# Stepwise changes to an antibody Fv against an AbrB/MazE/SpoVT family protein

The target was an AbrB/MazE/SpoVT family DNA-binding domain-containing protein from Nitrososphaerota.

Target sequence: MPKAVSVTKKIGKTFKQYGRVTIPQKMLKHSKRREVTVVLEDMRYVFEADKYGRIYLPPEIRQRVEDMQVIEVATSDGNVLVKFKRF

Starting Fv, with VH and VL each numbered sequentially: VH: QVQLKQSGPGLVAPSQSLSITCTVSGFSLTSSEVSWVRQPPGKGLEWLGVIWGSGSTFYNSALKSRLTISKDNSKSQVFLKMNSLQSEDTARYYCASALDEDVLMEYWGQGTSVTVSA VL: DVLMTQSPLSLPVSLGDQASISCRSSQSLLDDDGNAYLEWYLQKPGQSPKLLIYKVSDRFSGVPNRFSGSGSGTDFTLKISRVEAEDLGVYYCFQVLQYPYTFGGGTKLEIK

Modelled complex:
Amino acid sequence: MPKAVSVTKKIGKTFKQYGRVTIPQKMLKHSKRREVTVVLEDMRYVFEADKYGRIYLPPEIRQRVEDMQVIEVATSDGNVLVKFKRF
Amino acid sequence: QVQLKQSGPGLVAPSQSLSITCTVSGFSLTSSEVSWVRQPPGKGLEWLGVIWGSGSTFYNSALKSRLTISKDNSKSQVFLKMNSLQSEDTARYYCASALDEDVLMEYWGQGTSVTVSA
Amino acid sequence: DVLMTQSPLSLPVSLGDQASISCRSSQSLLDDDGNAYLEWYLQKPGQSPKLLIYKVSDRFSGVPNRFSGSGSGTDFTLKISRVEAEDLGVYYCFQVLQYPYTFGGGTKLEIK
């Protein structure tokens, strides 16, 4: 079984302006239909990454994470998860 | 063999709507995207928008309020609709797609010449 | 929107010359993994555009090696080492990182 993999990214101006997150293609190979799940506390939002591995989060989701510092992208059981952290 | 064939009216009255159909062969619209690009006579290229395999659409910011891209996967057809045409919308309109993972516009339609008569 | 500025507008050359075309973006074209998304197209009169270069420097299938692309986050160059008659036409740069995707204004490569 492939082990879980994670990558962290700093939240910058581009994310705040456009909501763009690039998902490593390696992680997307293991995801059914290139699905990416954004996890915010008790809510989950499913996006489909484009051919370049990009998802675009709408303003209301960006607002909920406006005080976070880091985006974590990880694989778990064939799923790609995106989480937000302070640090 | 990948082909994109375009149809639609060539002459349109001001304030009317444009509709162009791009019929694709050699790939599935459920797994590949189609972009639209236009070029006014003697001018440069302008990207209009894209429809992804999922059906998600993204548009040129200046044209977003007048522009709709849609598709019928079972008929292998992608549609460009633009409302409220003016003389500035006179252009050659292209659809384009790709099978290659790294590029957006590998295969191009022949283009549809659209004239908005004064 | 990302503004793409090409220079020169017109580039007269003799066959066999080297040609160099500049493209500058108003924002970095690097994604959050450090990959850059700049393409070059050639449009000959009466034809649809043809892809030449993607990811700044990768030649698309069937493109002669006399074409080379280079550049950094906002400043990009297409070079043609020895211009042939079939290379004449209008060259466009195109950014494919941020919606709306945008073309440069074009550079016409023409005979002196």

All structures and binding changes came from computational predictions of the interface, not from measurement.

## 1. VL Asp32Arg

VL Asp32, in CDR-L1, formed a salt bridge with target Lys9 and hydrogen-bonded to the side chain and backbone of target Thr22. With arginine there, predicted affinity decreased sharply. No reliable binding arrangement emerged, probably because an attraction to the lysine had become a repulsion. The starting design remained the reference, the best design so far.

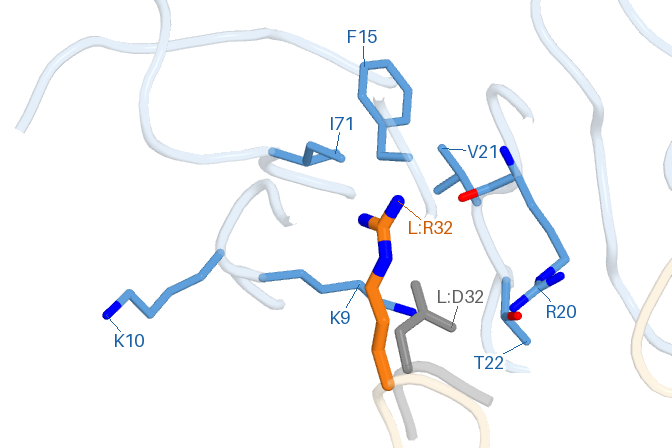
VL Asp32Arg overlaid on the earlier pose, with the old side chain gray, the new one orange and target residues, including Lys9, Arg20 and Thr22, blue. Throughout, dashed lines are the polar contacts of just the one model drawn; only those that persist from model to model count as bonds in the text.

## 2. VL Asp32Ser and VL Tyr37Gly

This step shortened VL Asp32, the partner of target Lys9 and Thr22, and removed the CDR-L1 ring of VL Tyr37, which rested against target Tyr52. The pair was computed to be strongly unfavorable. The complex could not be modelled with confidence; lost charge, lost aromatic packing or both may have been responsible.

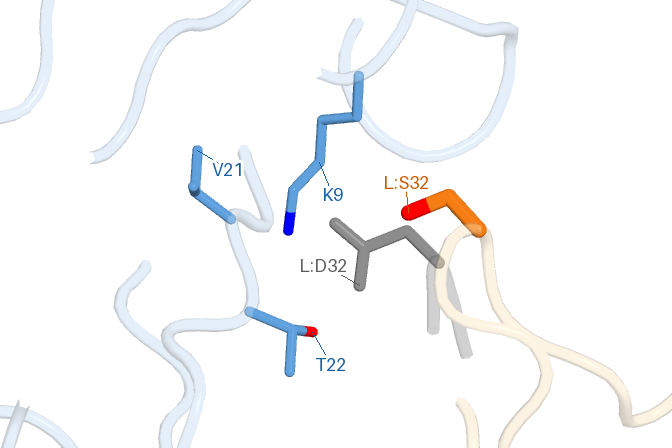
VL Asp32Ser beside target Lys9, Val21 and Thr22.

## 3. VH Val103Tyr

VH Val103, in CDR-H3, made a backbone hydrogen bond to target Lys51. Computed binding went down when it became tyrosine. The new contacts were uncertain, but the larger ring may have disturbed the loop position needed for that bond.

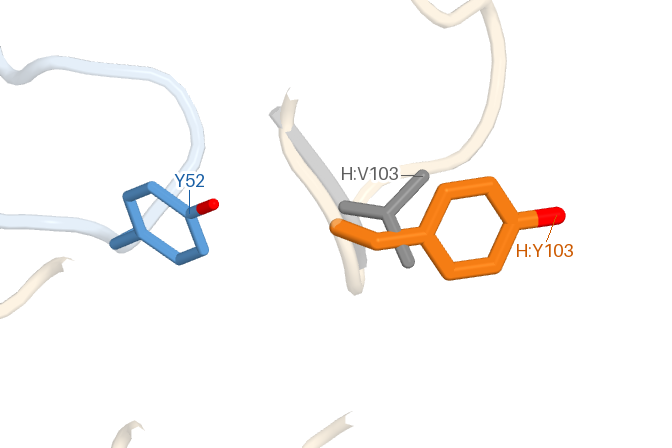
VH Val103Tyr near target Tyr52.

## 4. VH Leu104Tyr and VL Asp32Asn

VH Leu104, in CDR-H3, only grazed target Tyr52, whereas VL Asp32 engaged target Lys9 and Thr22. Changing both decreased predicted affinity greatly. The Fv had no dependable placement. Asparagine cannot form the salt bridge, although this step could not separate that loss from the added bulk in VH.

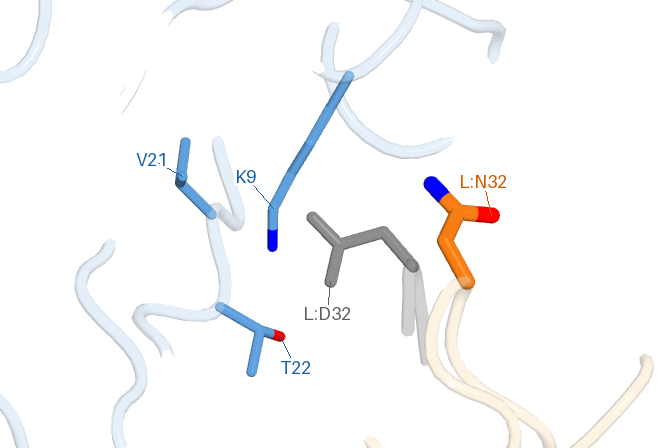
VL Asp32Asn overlaid on the earlier pose, with target Lys9, Val21 and Thr22.

## 5. VL Asp31His and VL Gln98Glu

VL Asp31, in CDR-L1, lightly contacted target Thr22, while VL Gln98, in CDR-L3, lay against target Tyr18 and hydrogen-bonded to target Arg20. Computed binding went down steeply with histidine and glutamate at these positions. No trustworthy structure resulted. Removing an acid near a basic surface was a plausible cause, but neither change was isolated.

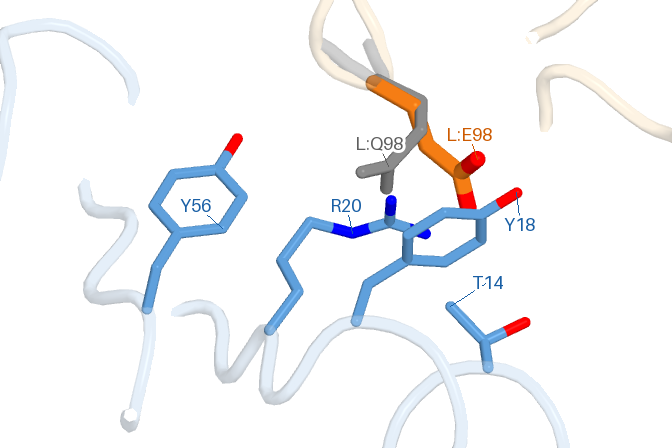
VL Gln98Glu overlaid on the earlier pose, near target Tyr18, Arg20 and Tyr56.

## 6. VL Asp33Lys

VL Asp33, in CDR-L1, also formed a salt bridge with target Lys9. Reversing its charge was computed to be highly unfavorable. The binding geometry became uncertain, consistent with repulsion between the new lysine and the target's.

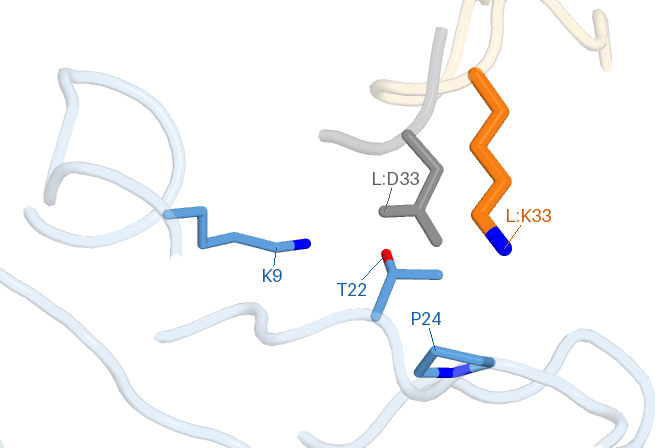
VL Asp33Lys beside target Lys9, Thr22 and Pro24.

## 7. VL Glu39Tyr

VL Glu39, at the end of CDR-L1, made only marginal contact with target Tyr52. Tyrosine brought a large decrease in predicted affinity. No convincing complex was obtained, and so faint an original contact did not explain the loss.

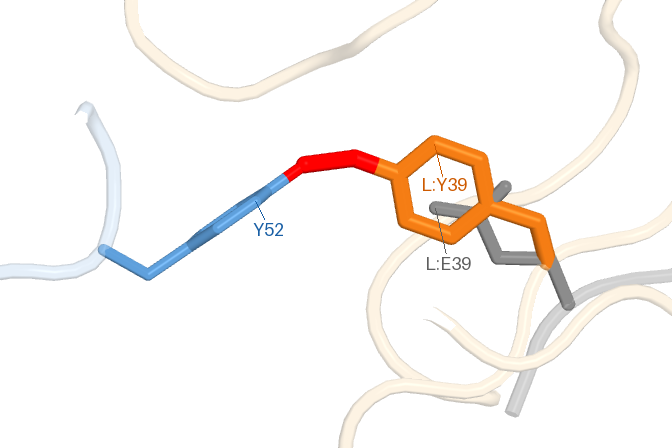
VL Glu39Tyr near target Tyr52.

## 8. VL Asp32Asn

Asparagine again replaced VL Asp32 opposite target Lys9 and Thr22, this time alone. Computed binding went far down, and the starting design stayed the reference. The variant could not be placed reliably. Because asparagine keeps aspartate's approximate size and can still hydrogen-bond, the negative charge appeared to be what mattered.

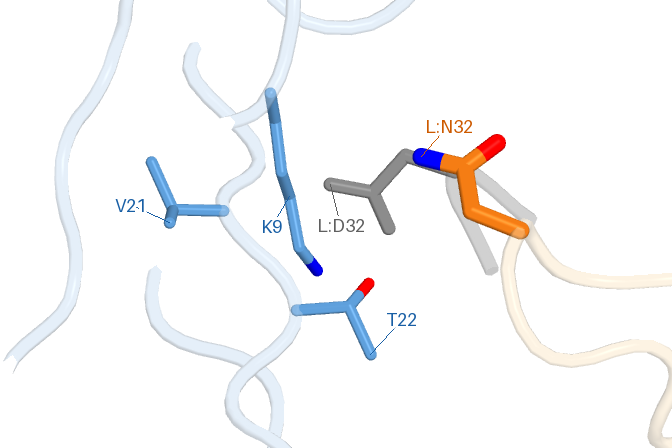
VL Asp32Asn beside target Lys9, Val21 and Thr22.

## 9. VL Leu97Val

VL Leu97, in CDR-L3, leaned on target Arg20 and made backbone hydrogen bonds to target Arg54 and Tyr56. Predicted affinity increased with valine, and this variant became the reference.

VL Val97 made a backbone hydrogen bond to target Arg20, and the CDR-L1 contacts shifted. VL Asp31 gained a salt bridge with that arginine, along with packing and a hydrogen bond to target Thr22. Meanwhile, VL Asp32 lost its hydrogen bonds to that threonine, and VL Asp33 its salt bridge to target Lys9. The smaller side chain may have freed the arginine to pair with the acidic loop.

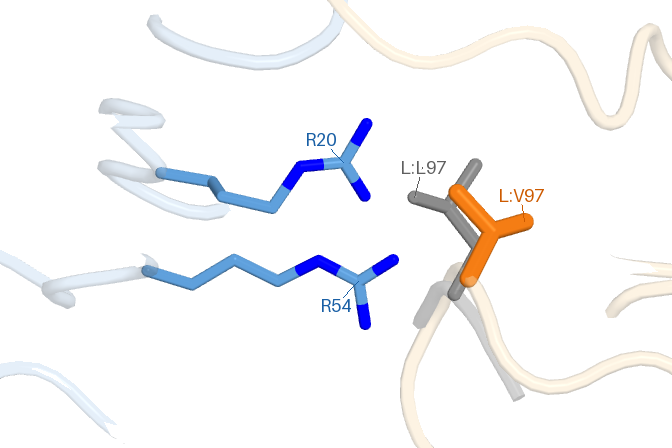
VL Leu97Val with target Arg20 and Arg54.

## 10. VL Tyr37Leu

Leucine replaced VL Tyr37, whose ring lay against target Tyr52. The change was computed to be very unfavorable. Leucine still touched that tyrosine, but VH Trp52 no longer did, and VL Asp31 lost its salt bridge to target Arg20 and its hydrogen bond to target Thr22. The ring probably supported neighboring contacts in a way that a smaller aliphatic group could not.

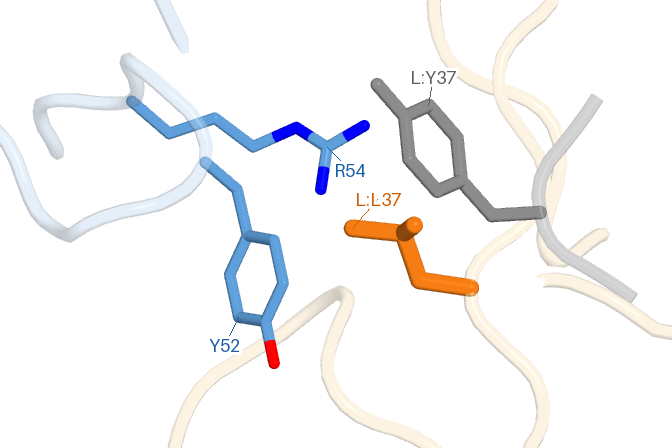
VL Tyr37Leu with target Tyr52 and Arg54.

## 11. VL Asp32Ser

In the current reference, VL Asp32 retained its packing and salt bridge with target Lys9. Serine alone decreased predicted affinity severely. The model settled on no clear arrangement, again suggesting a need for charge that a neutral polar group could not meet.

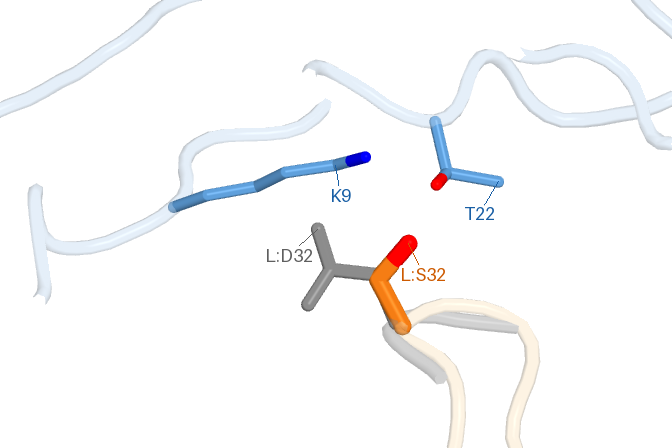
VL Asp32Ser overlaid on the earlier pose, with target Lys9 and Thr22.

## 12. VL Asp31Gly

VL Asp31 now formed salt bridges with target Arg20 and Arg54 and hydrogen-bonded to target Thr22. With glycine, computed binding went down sharply. The resulting contacts were unresolved, but deleting the carboxylate presumably left the arginines without their partner and may have loosened the loop.

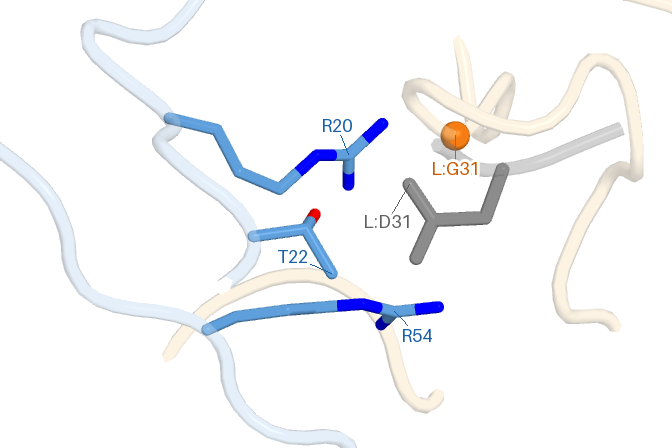
VL Asp31Gly with target Arg20, Thr22 and Arg54.

## 13. VH Glu101Pro

VH Glu101, in CDR-H3, just brushed target Lys51. Proline was computed to be favorable and joined VL Val97 in the reference. It touched the lysine just as lightly, so contacts did not explain the gain. Proline may have stiffened a loop that bound through its backbone.

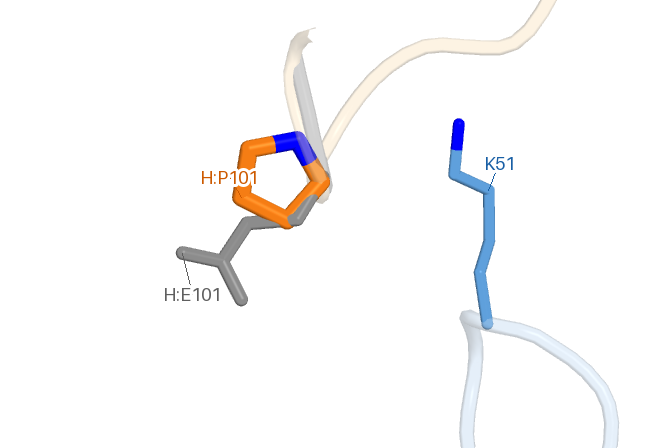
VH Glu101Pro near target Lys51.

## 14. VH Trp52Leu and VH Ser54Arg

In CDR-H2, VH Trp52 covered target Asp50, Lys51 and Tyr52, and VH Ser54 touched target Glu48. Computed binding went up with leucine and arginine, and both were carried into the reference.

VH Leu52 sat against target Glu48 and Asp50. VH Arg54 formed a salt bridge with target Glu35, despite lying against the like-charged target Arg33. VH Gly53, Arg54 and Ser56 gained backbone hydrogen bonds to target Glu48, while VH Glu33 traded its salt bridge with target Lys51 for a hydrogen bond to that residue's backbone. The new charge pair and a closer loop fit may both have helped, but neither change was tested alone.

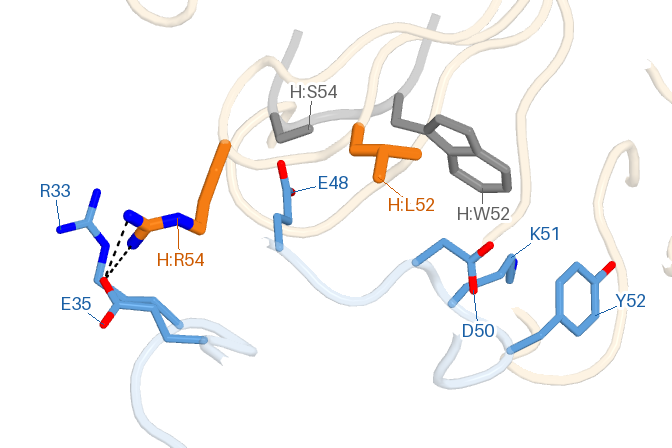
VH Trp52Leu and VH Ser54Arg with target Arg33, Glu35, Glu48, Asp50, Lys51 and Tyr52.

## 15. VH Pro101Leu and VL Tyr101Met

VH Pro101 skimmed target Lys51, and VL Tyr101, in CDR-L3, lay at the fringe of target Asp50, Tyr52 and Arg54. Predicted affinity decreased when both were replaced, so the reference was kept.

Both new residues remained peripheral. VH Leu104 exchanged its backbone hydrogen bond to target Tyr52 for packing, and a backbone hydrogen bond of VL Val97 moved from target Arg54 to Tyr56. Lost loop rigidity or lost aromatic support could have caused these shifts.

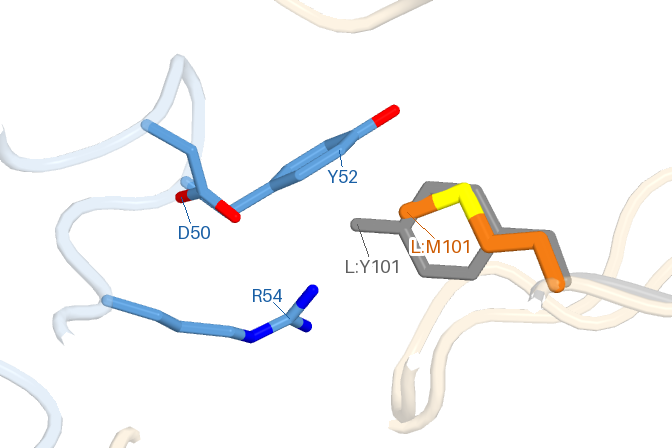
VL Tyr101Met near target Asp50, Tyr52 and Arg54.

## Final design and target preferences

The best design combined VL Leu97Val with VH Trp52Leu, Ser54Arg and Glu101Pro. Its interface was modelled with confidence, and its predicted binding was far better than at the start.

Final sequence: VH: QVQLKQSGPGLVAPSQSLSITCTVSGFSLTSSEVSWVRQPPGKGLEWLGVILGRGSTFYNSALKSRLTISKDNSKSQVFLKMNSLQSEDTARYYCASALDPDVLMEYWGQGTSVTVSA VL: DVLMTQSPLSLPVSLGDQASISCRSSQSLLDDDGNAYLEWYLQKPGQSPKLLIYKVSDRFSGVPNRFSGSGSGTDFTLKISRVEAEDLGVYYCFQVVQYPYTFGGGTKLEIK

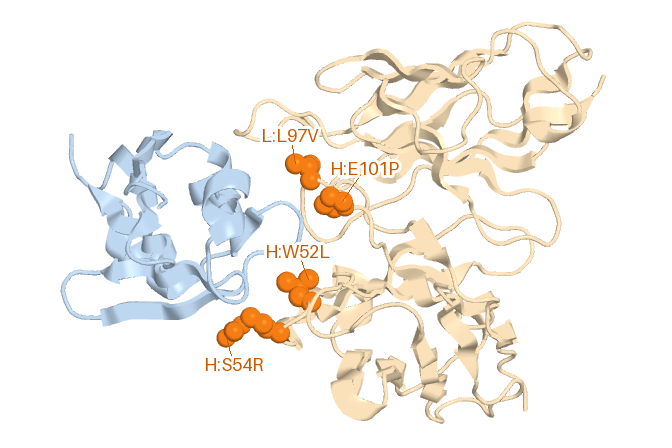
The final complex, with the target pale blue, the Fv pale orange and side chains that differ from the start as orange spheres.

The predictions favored an acidic CDR-L1 against the target's basic strands, with VL Asp31 facing target Arg20 and Arg54, and VL Asp32 facing target Lys9. They also favored an aromatic VL Tyr37 against target Tyr52 and a compact VL Val97 beside target Arg20. Around target Lys51 and Tyr52, CDR-H3 bound through backbone hydrogen bonds and fared best with VH Pro101 and Val103. The pairing of VH Leu52 and Arg54 suited the acidic patch of target Glu35, Glu48 and Asp50.

The predictions argued against neutralizing or reversing the CDR-L1 acids, removing the ring of VL Tyr37, or putting a bulky tyrosine in place of VH Val103 or VL Glu39.